Biochemist: The target is a cytochrome oxidase subunit II copper A binding domain-containing protein from Peribacillus saganii. How does the starting design, an 84-residue minibinder, sit on it?

Target: MLFISIFLAIFTLMACSNETTAKSEPQTSKQIDKSEETIKEIEIVAKTGPNPEDFVFEPAEVTVKEGETVNITLKSADQVKHELWLPKIKGARVASGESVQFTPEQAGEYLGSCSELCGVGHAIMSFKLIVQ

Starting design: GKIYLFSIFIDIEKDGSFDVEIMISSEDKSEYEESFKFDKNKEDSLKKFLEEIVDYLKKRFKIFRIYVLYLENVVFIDYLIEDN

Folding the sequences together gives this model.
């Protein structure tokens, strides 16, 4: 019941404009560690294409350890600008061509999305950070 | 005018509480982030809060598009807006 009421409120907020978009799920990871402090280096490549489904973060899902310092570098595979935002982790926001560092202190799943207007697939670019 | 993305993130926690994160982003970089928490059984307060944000956006900006992404227990809402 609670979720139904929130969904109704969200639909009401959208009634003045007419755009909606699909759901997506993140997959796969790749990693290189570099420091004696054991900073986990994560490279994410944002990709586009002619269809909305071609807009992805690769990898779309990464697992790290609770208390581990993580450095995410976001790259764009083309000339399109992107930004990755993980709202539930303070400061975990990074534009393409840049890096961000943070230390997740609590285990959990942290969902992220593209926070830079990047084209037809903007709304479906998602990412998941698993902290365990 | 200047183009912004006004982003609203809503996380519906298992205990029935709501975490809301708001961000404003532009080509110059994002300039604003703020967090709000609504306890369980505060659904009407959250609804009013969101309505007030939308009313403000409609009065102060031209809204071109709304993007919505639902993932599990969270939703991202992006308003593509133009400053006058």
């Amino acid at each position: 019941m609670l979720f139904i009421s929130i969904f109704l409120a969200i639909f009401t907020l959208m009634a003045c404009s007419n755009e909606t978009t699909a759901k997506s799920e993140p997959q796969t990871s790749k990693q290189i560690d570099k420091s004696e402090e054991t900073i986990k280096e994560i490279e994410i490549v944002a990709k586009t294409g002619p269809n909305p489904e071609d807009f992805v973060f690769e990898p779309a899902e990464v697992t790290v350890k609770e208390g581990e310092t993580v450095n995410i570098t976001l790259k764009s595979a083309d000339q399109v600008k992107h930004e990755l935002w993980l709202p539930k982790i303070k400061g975990a926001r990074v534009a393409s061509g840049e890096s961000v560092q943070f230390t997740p202190e609590q285990a959990g799943e942290y969902l992220g999305s593209c926070s830079e207007l990047c084209g037809v697939g903007h709304a479906i670019m998602s990412f998941k950070l698993i902290v365990q | 005018g200047k183009i912004y993305l006004f982003s609203i993130f809503i996380d519906i926690e298992k205990d029935g509480s709501f975490d809301v994160e708001i961000m404003i982003s532009s080509e110059d970089k994002s300039e604003y982030e703020e967090s709000f928490k609504f306890d369980k059984n505060k659904e009407d307060s959250l609804k009013k809060f969101l309505e007030e944000i939308v009313d403000y956006l409609k009065k102060r900006f031209k809204i071109f598009r709304i993007y919505v992404l639902y993932l599990e227990n969270v939703v991202f809402i992006d308003y593509l807006i133009e400053d006058n």

Structural biologist: All structures and binding effects here are computed, not measured. The binder's strands cover the target's Trp85, Pro87, Lys88, Arg93 and much of the stretch from Leu111 to Lys128. Its helix lies along the target's greasy N-terminal segment.

Biochemist: The first round is S7M. Binder Ser7, in strand 1, rests against target Trp85. How does affinity change?

Structural biologist: Predicted affinity rises, making this the baseline. The pose shifts, and Met7 reaches target Ser115 as well as Trp85, probably filling space that serine leaves empty.

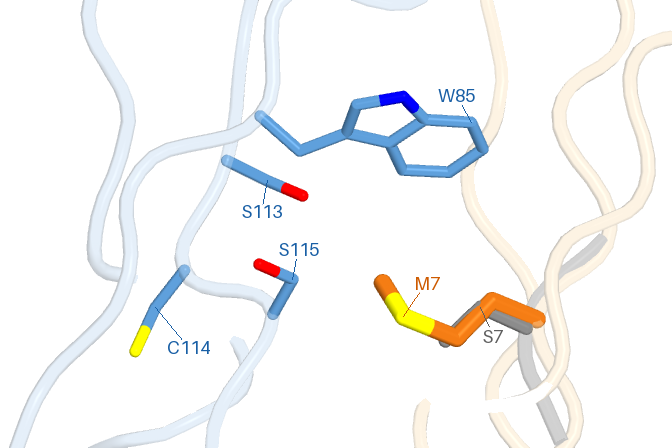
S7M near target Trp85, Ser113, Cys114 and Ser115, with the old side chain gray, the new one orange and the target blue. Throughout, dashed lines are the polar contacts of just the one model drawn; the text counts only contacts that most of the models share.

Biochemist: Binder Lys37, in strand 3, makes no lasting contact. Is binding preserved with K37F?

Structural biologist: Essentially preserved, in the prediction. Phenylalanine finds no steady partner either, so the baseline stays.

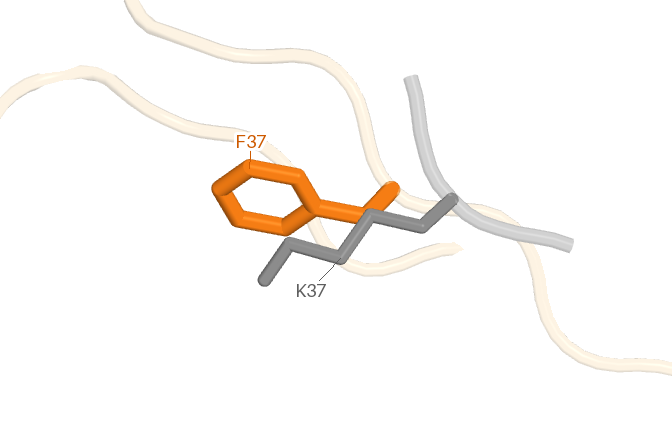
K37F, with no target residue close enough to draw.

Biochemist: On the same strand, Glu33 grazes target Arg93. What does E33Y do?

Structural biologist: It erodes predicted binding. Tyrosine only brushes the target's Trp85 and Pro87, perhaps too little to repay losing a negative charge near the arginine.

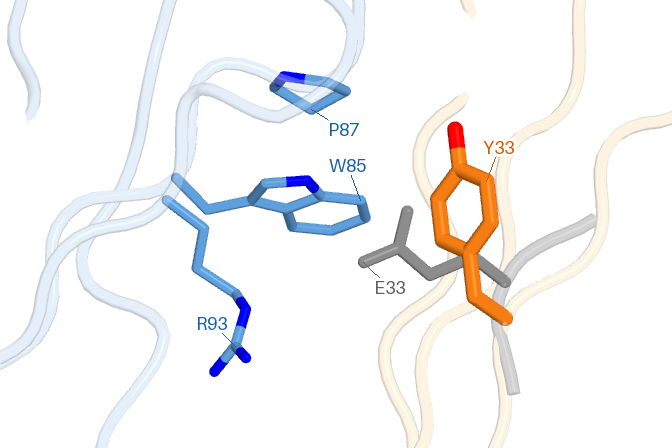
E33Y beside target Trp85, Pro87 and Arg93.

Biochemist: Binder Met23, in strand 2, lies against target Trp85 and Arg93. Does M23T favour or disfavour binding?

Structural biologist: The model disfavours it. Threonine keeps both neighbours and hydrogen-bonds to Arg93, but a small polar side chain probably covers the tryptophan less well.

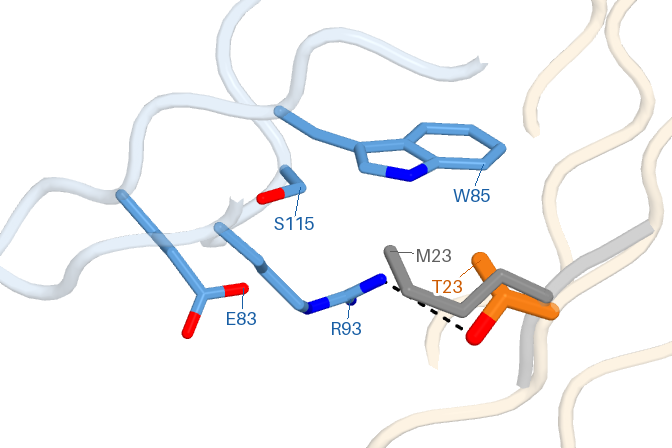
M23T among target Glu83, Trp85, Arg93 and Ser115.

Biochemist: Binder Leu69, in strand 4, touches target Ala123. Is the L69K variant stronger?

Structural biologist: No, it's predicted to be weaker. Lysine hydrogen-bonds to Ala123's backbone and meets target Ile124, but the binder moves and its Tyr67 loses target Leu117. Placing a charge against this largely nonpolar patch may be costly.

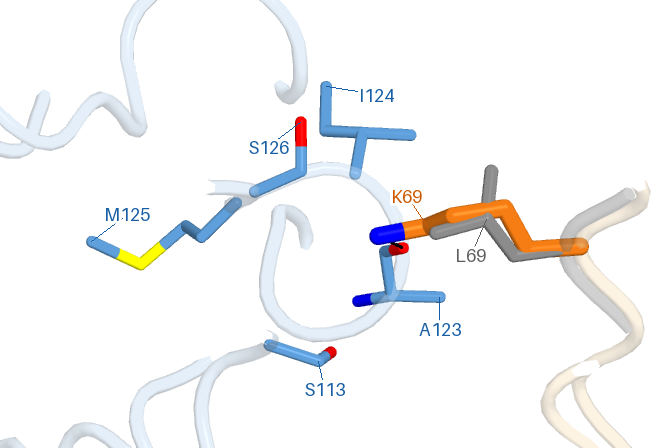
L69K near target Ser113, Ala123, Ile124, Met125 and Ser126, with the old binder laid onto the new pose.

Biochemist: In strand 2, Ser25 hydrogen-bonds to the backbone of target Ser115. Does S25K leave binding intact?

Structural biologist: Yes, and predicted binding improves, so S7M+S25K becomes the baseline. In an adjusted pose, lysine forms salt bridges with target Glu83 and Glu116. Matching those negative charges probably explains the gain.

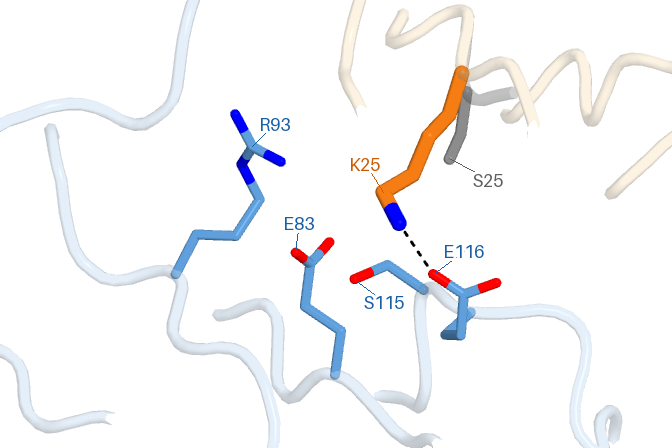
S25K near target Glu83, Arg93, Ser115 and Glu116, with the old binder laid onto the new pose.

Biochemist: L69K returns on this baseline, where the leucine still touches target Ala123. What happens to affinity?

Structural biologist: Predicted affinity falls again. Lysine now hydrogen-bonds to the target's Ser113 and the backbone of Ala123 and Met125, yet gains no acidic partner. Those bonds may not compensate for pulling its charge out of water.

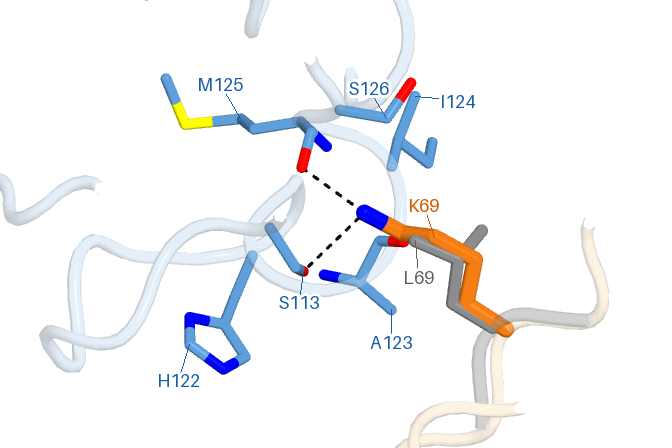
L69K beside target Ser113 and His122 through Ser126.

Biochemist: Ile53, in the binder's helix, contacts target Phe7. Is binding preserved with I53F?

Structural biologist: No, the model has it reduced. The new ring holds no steady contact, so the bulkier shape may fit poorly there.

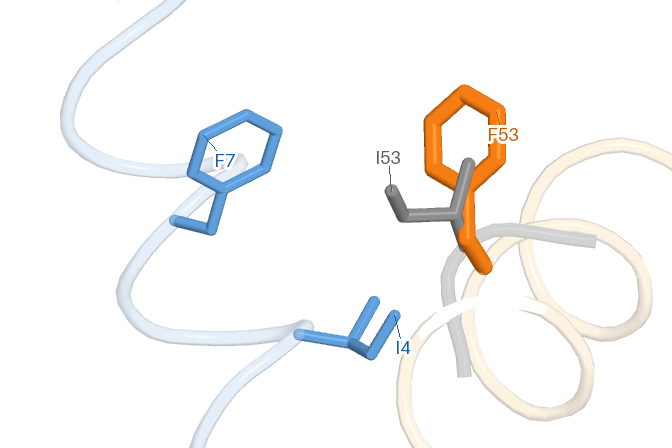
I53F near target Ile4 and Phe7.

Biochemist: Binder Leu71, in strand 4, sits against target Leu111. How does L71Q change binding?

Structural biologist: It weakens predicted binding. Glutamine still touches Leu111 in a shifted pose, but a polar amide is probably a poorer match for that greasy side chain.

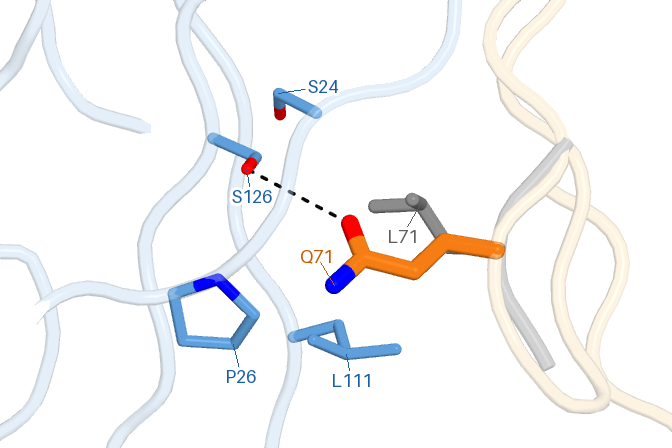
L71Q near target Ser24, Pro26, Leu111 and Ser126, with the old binder laid onto the new pose.

Biochemist: Asp11, in strand 1, forms a salt bridge with target Lys88. Which way does D11H push binding?

Structural biologist: The prediction is unfavourable. Histidine touches Lys88 without the salt bridge, and binder Glu33 loses its own to target Arg93. Weaker charge pairing is the likely cause.

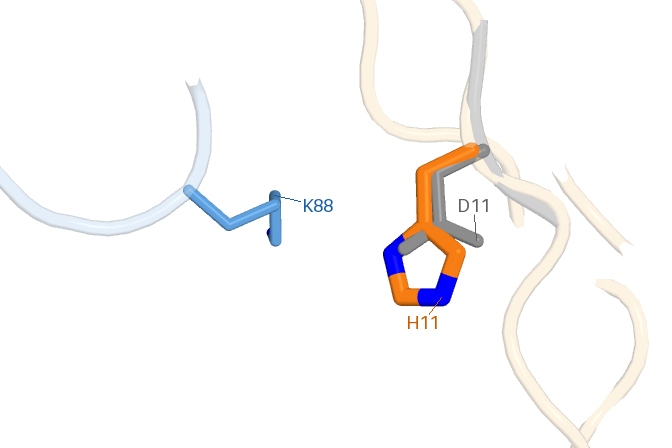
D11H beside target Lys88, with the old binder laid onto the new pose.

Biochemist: Binder Phe76, in strand 5, lies over target Pro87, Gly112 and Ser113. Does F76T make a stronger binder?

Structural biologist: No, a far weaker one, by prediction. Threonine keeps no steady contact and the binder shifts. Glycine leaves room for a broad ring to lie close, and threonine presumably cannot span that surface.

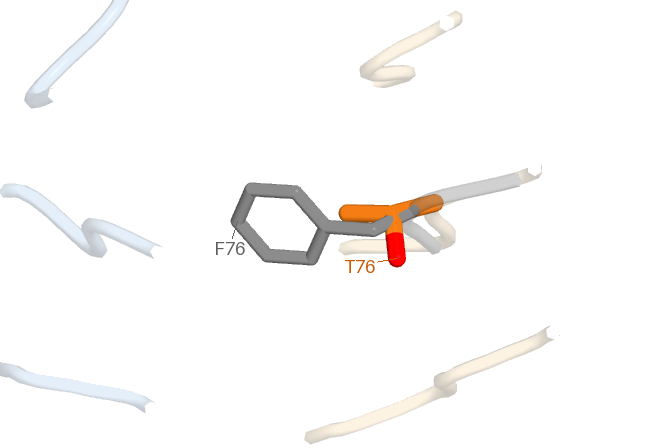
F76T, with the old binder laid onto the new pose and no target residue close enough to draw.

Biochemist: Leu5, in strand 1, just skims target Ser115, Glu116, Leu117 and His122. Does L5F leave binding intact?

Structural biologist: Yes, predicted binding is essentially untouched, and leucine stays. The ring settles against Ser115, Glu116 and His122, but these polar neighbours may offer it little reward.

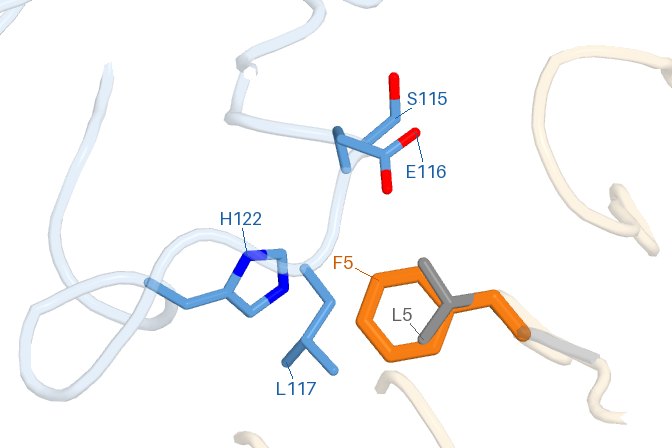
L5F near target Ser115, Glu116, Leu117 and His122, with the old binder laid onto the new pose.

Biochemist: Ile81, in strand 5, has no stable contact with the target. How does affinity respond to I81A?

Structural biologist: Predicted affinity drops. Alanine has no stable contact either, and although the pose shifts, the contacts don't explain the loss.

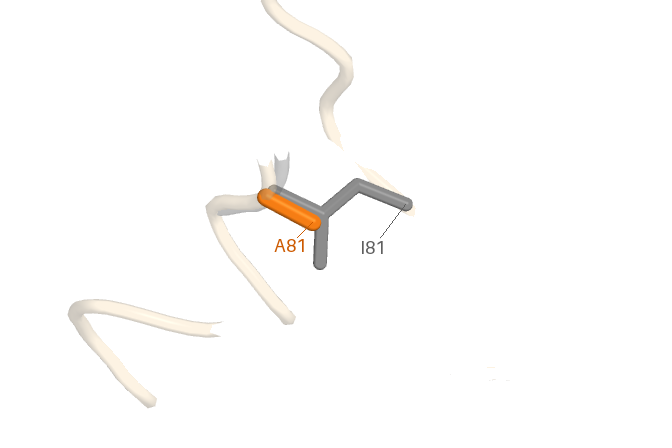
I81A, with the old binder laid onto the new pose and no target residue close enough to draw.

Biochemist: Back to binder Met23, against target Trp85 and Arg93. Is binding preserved with M23L?

Structural biologist: Preserved and improved, in the model, so M23L joins the baseline. Leucine keeps both neighbours, and as the pose shifts, binder Lys25 hydrogen-bonds to the backbone of target Ser115. Taken with the threonine result, this suggests a need for nonpolar bulk, which leucine supplies with less flexibility than methionine.

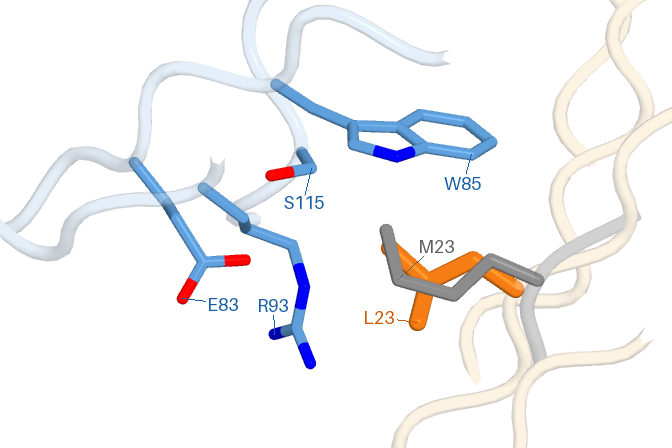
M23L among target Glu83, Trp85, Arg93 and Ser115.

Biochemist: Phe9, in strand 1, contacts target Trp85, Pro87 and Lys88. What does F9Y do?

Structural biologist: It leaves predicted binding about as is, and isn't carried forward. Tyrosine meets the same residues, and its hydroxyl seems to add nothing useful.

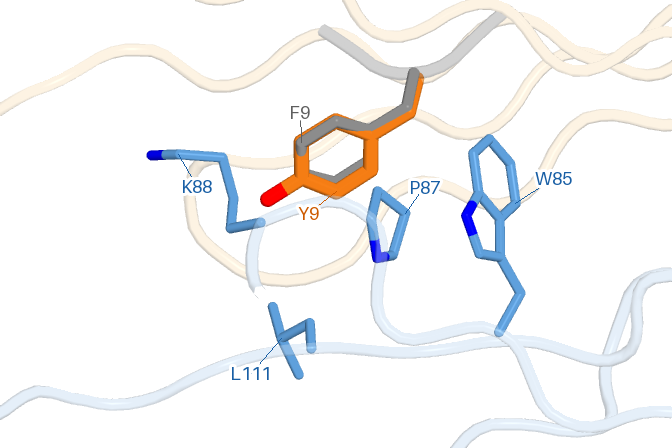
F9Y near target Trp85, Pro87, Lys88 and Leu111.

Biochemist: Binder Tyr67, in strand 4, nestles against target Leu117, His122 and Ala123. Does Y67P favour or disfavour binding?

Structural biologist: It strongly disfavours predicted binding. The pose moves, and proline only grazes Ala123. Losing the ring probably matters, and proline, lacking a backbone NH, may also disrupt the strand.

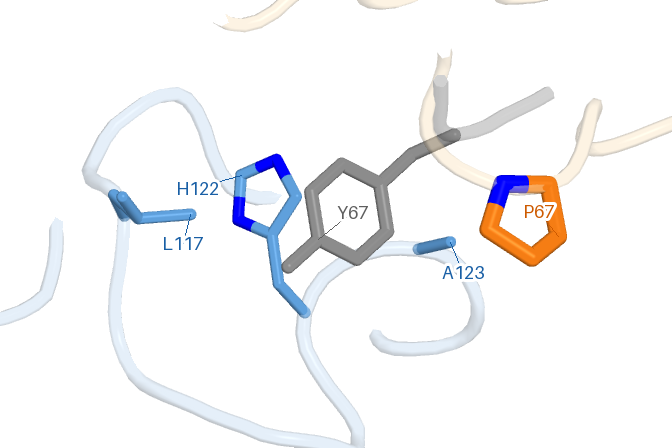
Y67P beside target Leu117, His122 and Ala123.

Biochemist: Which design comes out best overall?

Structural biologist: S7M+M23L+S25K, which is predicted to bind far better than the start, through a confidently modelled interface centred on its strands.

Final design: GKIYLFMIFIDIEKDGSFDVEILIKSEDKSEYEESFKFDKNKEDSLKKFLEEIVDYLKKRFKIFRIYVLYLENVVFIDYLIEDN

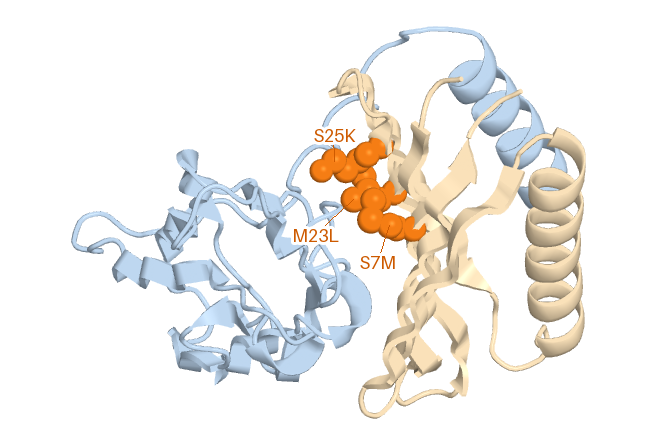
The final complex, with the target pale blue, the binder pale orange and side chains that differ from the start as orange spheres.

Biochemist: So what does this target want from a binder?

Structural biologist: The predictions favour aromatic rings at binder position 76, over target Pro87, Gly112 and Ser113, and at 67, against target Leu117, His122 and Ala123. Around the target's Trp85 and Ser115, they favour nonpolar bulk from the binder's Met7 and Leu23, while phenylalanine and tyrosine serve about equally at 9. They also favour matched charges: binder Lys25 for target Glu83 and Glu116, binder Asp11 for target Lys88, and probably binder Glu33 for target Arg93.

They argue against removing the rings at 67 and 76, giving up those charges, enlarging binder Ile53, trimming binder Ile81, or putting polar side chains at 23, 69 and 71. At 23 and 69, even new hydrogen bonds don't make up for the nonpolar side chain they replace.